# Designing a minibinder for a bacterial cupin

The target is a bacterial cupin type-2 domain-containing protein.

Target sequence: MPDWGSLEWLASRQIGNAENLTLGRVVIKPGKANPHHGHRNCQELLYLLRGRLEHTIGDRTVVQAAGETVAIPAGVFHHALNIGEEDADMIVAYDAGERDFVREDQG

Starting minibinder: GRMLFEMAEDGVNATVEMDDFELEVFVDLDGNYEVEVLRESPDEAAEQRALERFVDIARRLLENGEFI

Folding the sequences together gives this model.
């Protein structure tokens, strides 16, 4: 499923403009999703600019509309699905300069 | 600076803009890549290390969906 959208890193340790923060913009096409995963070293804030996402965060399912923010604690497995008919456009922030990535099916 | 990864059916197009250099990279579904240097770094070794890291990110996006 390679044509899911786009990822843009705007600030991070690798870019050199933040030591302890990562900022990104993500677009997810309708019906597309990321794998279930978690970030051990940071929490995540996801501010949805456009579209509609269904999140699994731990044992809970949450529907996020545009203008809302979802928070994901460090180490909690989560997954996002674009359940809308348009691109889901979002800003993501992490309190680490280089966030880790641990897949649930490989962890 | 910024790193933009745009997914496509045949791979991922990456635009990497840093203070010292700017690259356009395409990584295909097999993980092979092509690079176009838009602005060349005076530090070729640092540029090469960054390229390798960006290609690794692109490969992980293609193989594992390592976004958000």

Every structure and every effect on binding described here comes from computation, not from experiment.

## The helix and the first strand

The first design carries F54V, and it is predicted to bind better than the start. Neither phenylalanine nor valine holds a steady contact with the target from this helix position, so the contacts don't explain the gain. The design becomes the current lead.

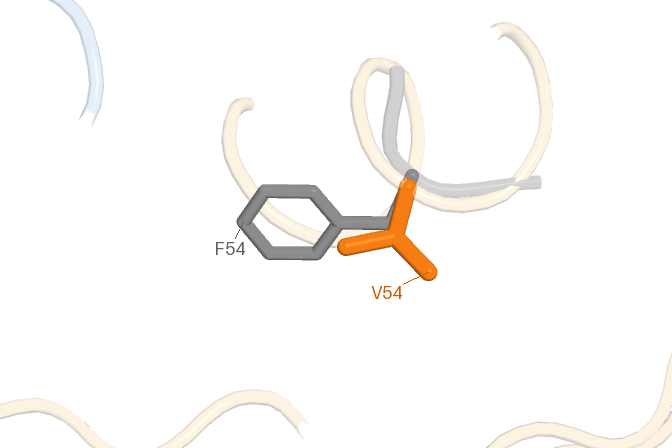
F54V, with no target residue near enough to draw; close-ups show the old side chain in gray, the new one in orange and target residues in blue. Each close-up shows one of several predicted models, with close polar atoms joined by dashes; the text goes by what most predictions agree on, which may be fewer bonds.

E9Y + E63K seems not to matter for predicted binding. Tyrosine removes a negative charge near the target's D3, but only grazes that residue and P2. Position 63 just brushes the target's R103 with either charge. Neither mutation is kept.

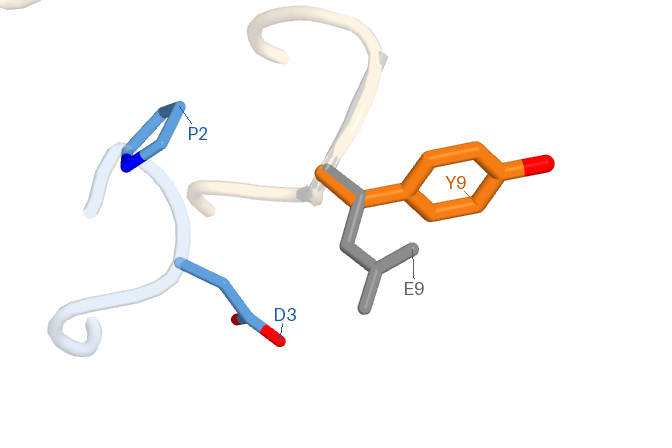
E9Y beside the target's P2 and D3.

With R2W in place, the binder is predicted to fall far short of the current lead. Arginine on the first strand forms a salt bridge with the target's E8, while tryptophan leans on the target's L10 instead. The binder's M7, M18 and F67 also lose contacts. A hydrophobic ring appears to be a poor trade for the charge pair.

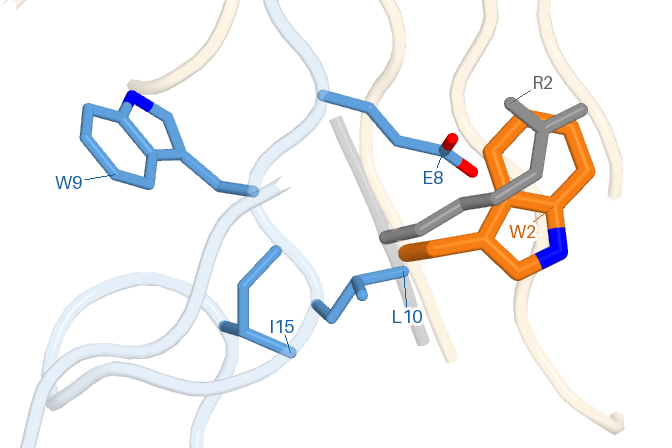
R2W with the target's E8, W9, L10 and I15.

M3S sends predicted binding down. Both residues make the same backbone hydrogen bond with the target's W9, so the contacts offer no clear reason. Serine may simply be too small, or less suited to a strand.

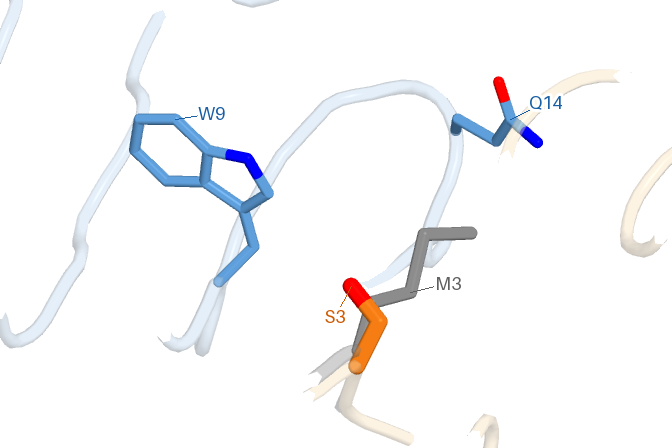
M3S near the target's W9 and Q14.

Taken together, M3Y + R53N appears to favor binding in the model. Y3 keeps the backbone bond to the target's W9 and rests against I15. On the helix, N53 adds a hydrogen bond to the target's Q14, which arginine only pressed against. The binder's R2 also settles onto the target's E8 and L10. This design can't divide the credit, and both mutations enter the current lead.

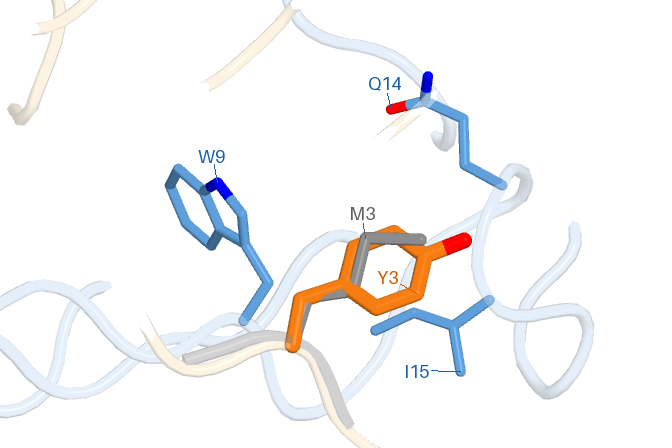
M3Y among the target's W9, Q14 and I15.

## The C-terminal loop and its neighbors

I57L + G65Y looks inconsequential for predicted binding. Position 57 skims the target's W9 and Q14 either way. Y65 reaches the target's M1, W4 and P35, and the binder's last two residues gain contacts, but its N53 loses the hydrogen bond to the target's Q14. Gains and losses may cancel, and the lead stays unchanged.

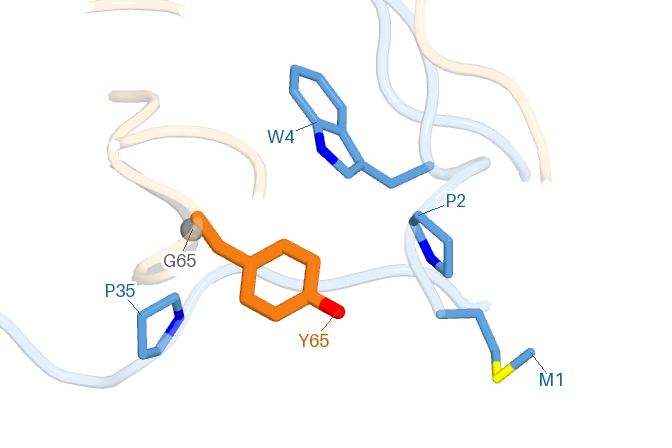
G65Y with the target's M1, P2, W4 and P35.

E66D is probably a neutral change, according to the prediction. The shorter acid swaps a backbone hydrogen bond to the target's R99 for a salt bridge with it, and still lies against F101. Either acid seems to suit this spot, and glutamate stays.

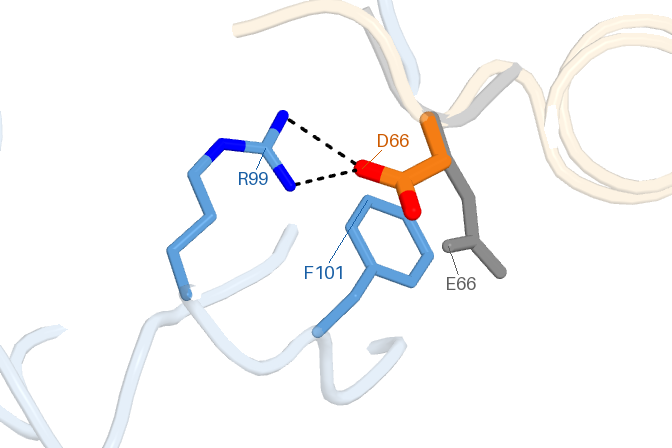
E66D beside the target's R99 and F101.

## Across the strand, helix and loop

F5H + E9W is predicted to hurt binding badly. The model cannot place this binder with confidence, so its contacts are unknown. In the lead, F5 pairs backbones with the target's L7 and covers its side chain. Since position 9 tolerated tyrosine in an earlier pair, the polar histidine is the likelier cause, though that is an inference.

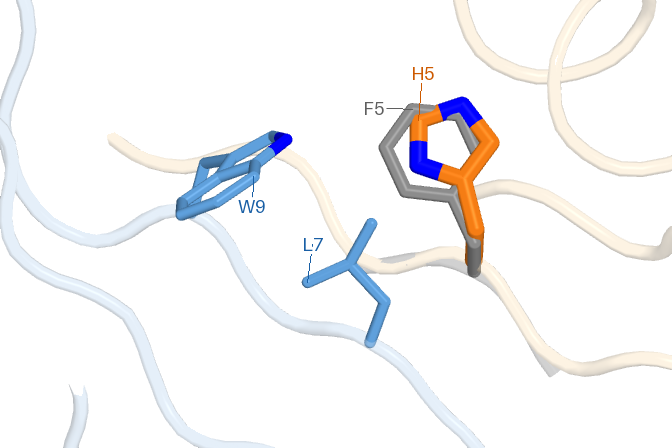
F5H near the target's L7 and W9, with the variant laid onto the earlier design's pose.

With N53R, the binder is expected to underperform the current lead by a wide margin. The restored arginine bonds to the backbone of the target's Q14 and lies on I15, replacing asparagine's close fit against Q14. The binder's R2 also loses the target's L10. This reversal isolates position 53: with Y3 present, the short amide is strongly preferred.

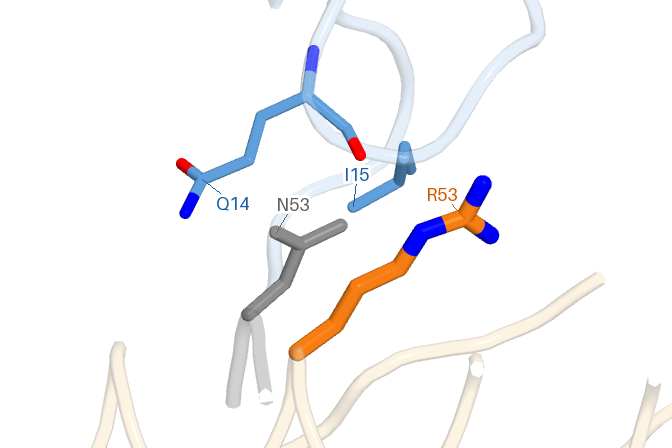
N53R with the target's Q14 and I15.

G1Y + F67M lowers predicted binding. Y1 gains a contact with the target's I15, while the neighboring R2 loses L10. M67 reaches the same target residues as phenylalanine, W4, I28 and N34, and adds a backbone hydrogen bond to R99. A flexible chain may fill this site less well than a ring, but either mutation could be responsible.

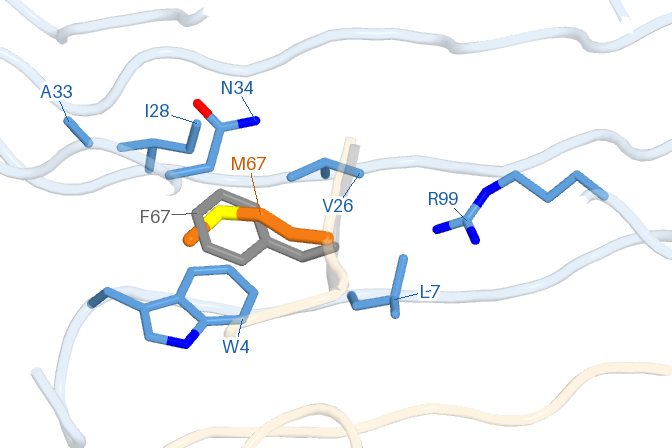
F67M among the target's W4, I28, N34 and R99.

As a pair, R2K + F5Q appears to disfavor binding in the model. Lysine preserves the salt bridge to the target's E8 and the contact with L10. Glutamine keeps the backbone pairing with the target's L7 but no longer covers its side chain, making it the more plausible cause. The binder's E66 also loses its bond to the target's R99.

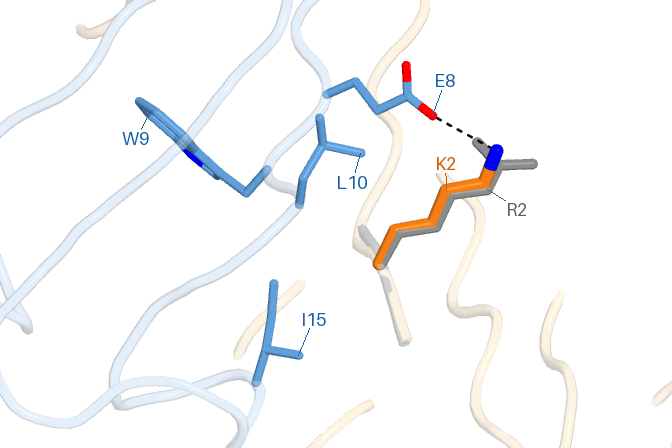
R2K with the target's E8, W9, L10 and I15.

L61V + E66L comes out as unfavorable to predicted binding. The shorter valine withdraws from the target's L7. L66 moves onto the target's W4, L7, I28 and N34, largely taking over the site of the binder's F67, which shifts to the target's H37 and F101. A hydrophobic residue at 66 seems to compete with its neighbor, although the lost helix contact may contribute too.

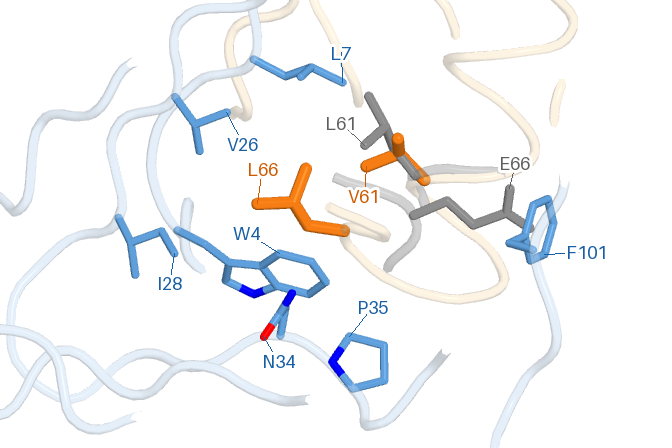
E66L + L61V with target residues including W4, L7, I28, N34 and F101.

F5Y + E63T is probably a much worse binder, by the prediction. Tyrosine keeps phenylalanine's contacts with the target's L7, and position 63 remains peripheral. The binder's R2 loses the target's L10, but other contacts form, so the size of the drop is unexplained. The added hydroxyl may be unwelcome in a nonpolar spot.

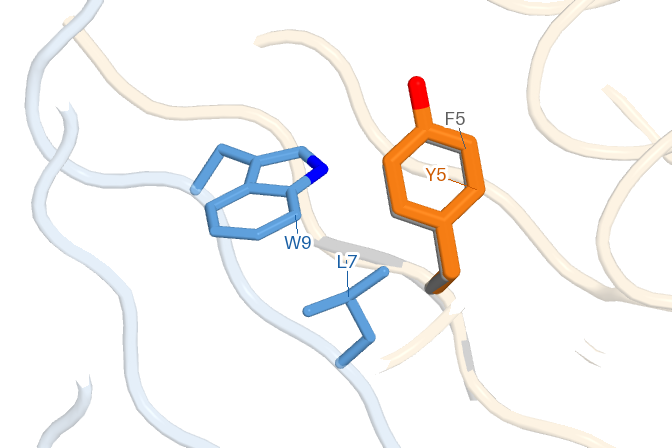
F5Y beside the target's L7 and W9.

R2E + F67N seems to do severe harm to predicted binding, and no reliable bound structure emerges. Glutamate would put a negative charge beside the target's E8, and asparagine would remove the ring that sits against its W4 and I28. Either could plausibly undo the interface.

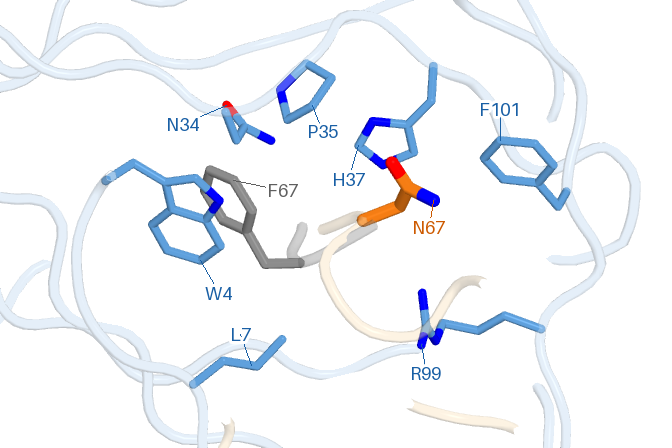
F67N with target residues including W4, N34, H37 and R99.

With L4H in place, the binder is predicted to match the current lead. Leucine rests against the target's E8, whereas histidine hydrogen bonds to it. This strand position appears to accept either kind of contact, and leucine stays.

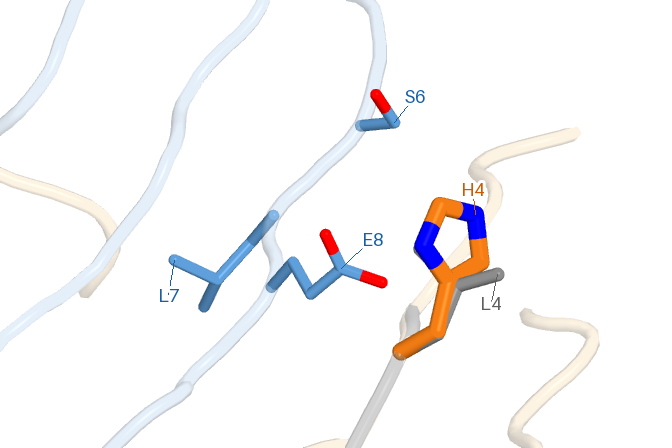
L4H beside the target's S6, L7 and E8.

F5W + F67W sends predicted binding sharply down. W5 extends to the target's W9, while W67 loses I28 and makes backbone hydrogen bonds to the target's Y94 and R99. The binder's R2 lifts off the target's E8 and L10, and N53 loses its hydrogen bond to Q14. The larger rings may be pushing the binder out of its seat.

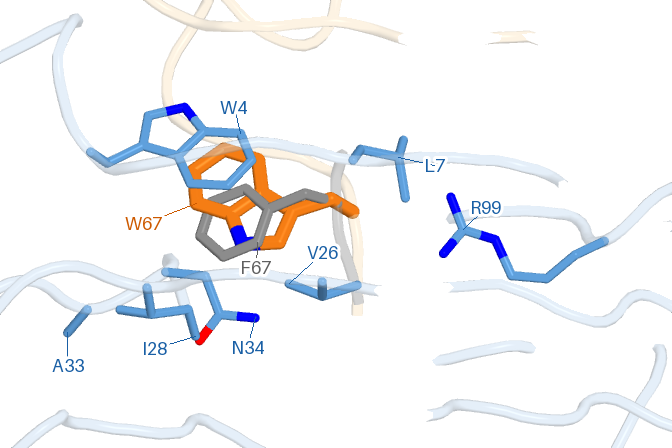
F67W among the target's W4, I28, N34 and R99.

In combination, R2Y + F67L appears to weaken modelled binding. Tyrosine lies on the target's E8 and L10 but cannot form the salt bridge, and leucine no longer reaches the target's I28. The binder's I68 also loses its hold on the target's N34 and H39. Both mutations give something up, so neither can be singled out.

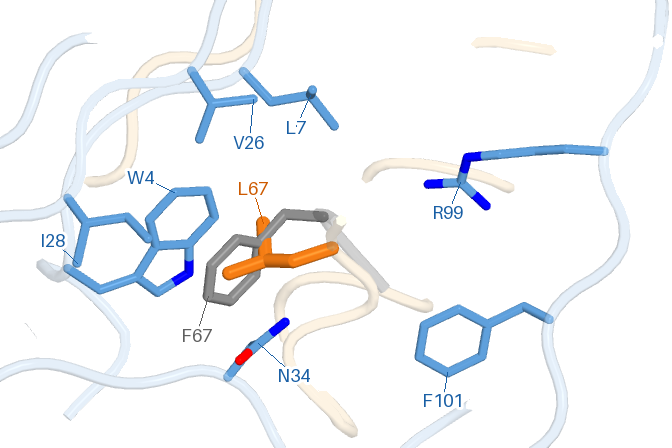
F67L with target residues including W4, I28, N34 and R99.

M7A + E66N is predicted to be highly unfavorable. Methionine spans the target's P2, D3, W4 and G5, with a backbone hydrogen bond to G5; alanine retains only P2. N66 leaves the target's R99 and F101 for W4, and the binder's F67 slides off the target's W4 and I28. As with leucine at 66, losing the acid coincides with a rearranged loop.

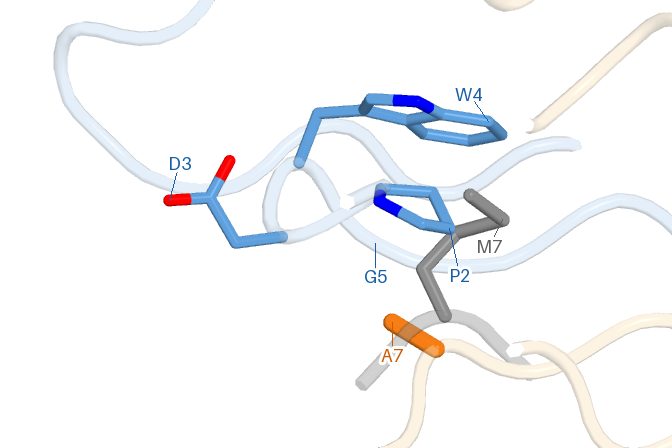
M7A against the target's P2, D3, W4 and G5.

E52R + I68L is probably a better binder, the model suggests. Position 52 has no lasting target contact with either side chain. L68 keeps the contacts with the target's V26 and N34 and the backbone hydrogen bonds to H37, H39 and Y94, and now reaches L46. Leucine's shape may fit this pocket better, though an indirect effect of R52 remains possible. Both mutations are kept.

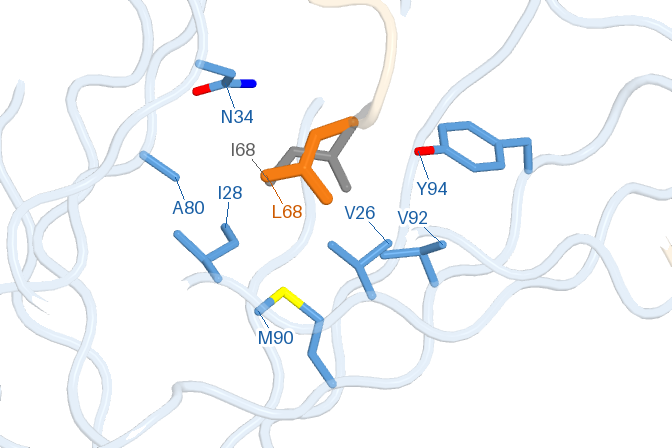
I68L among target residues including V26, N34, M90, V92 and Y94.

## What this target wants

The best design overall combines M3Y + E52R + R53N + F54V + I68L, and it is predicted to bind far better than the start.

Final sequence: GRYLFEMAEDGVNATVEMDDFELEVFVDLDGNYEVEVLRESPDEAAEQRALRNVVDIARRLLENGEFL

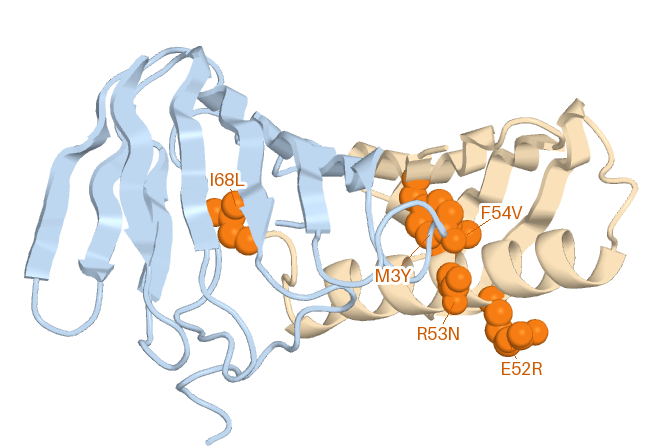
The final complex, with the target in pale blue, the binder in pale orange and side chains that differ from the start as orange spheres.

The predictions favor a first strand that pairs with the target's backbone at G5, L7 and W9. Along it, binder position 2 wants a positive charge for the target's E8, and position 3 does well with tyrosine against I15. Phenylalanine at 5 covers the target's L7, and methionine at 7 stretches along its N-terminus. On the helix, the model prefers asparagine at 53 for the target's Q14, with leucine at 61 against L7.

In the C-terminal loop, the favored arrangement is an acid at 66 near the target's R99 and F101, phenylalanine at 67 against W4 and I28, and leucine at 68 reaching V26 and L46. Binder positions 4, 9, 57 and 65 look more forgiving, while the benefit of valine at 54 is unexplained.

The predictions argue against removing the charge at 2 or 66, shrinking 3 or 7, and returning arginine to 53 alongside Y3. Every design that replaces F5 or F67 also has weaker predicted binding, although each carries a second mutation. Extra contacts alone are a poor guide: the model seems to favor those that leave the strand and loop seated where they are.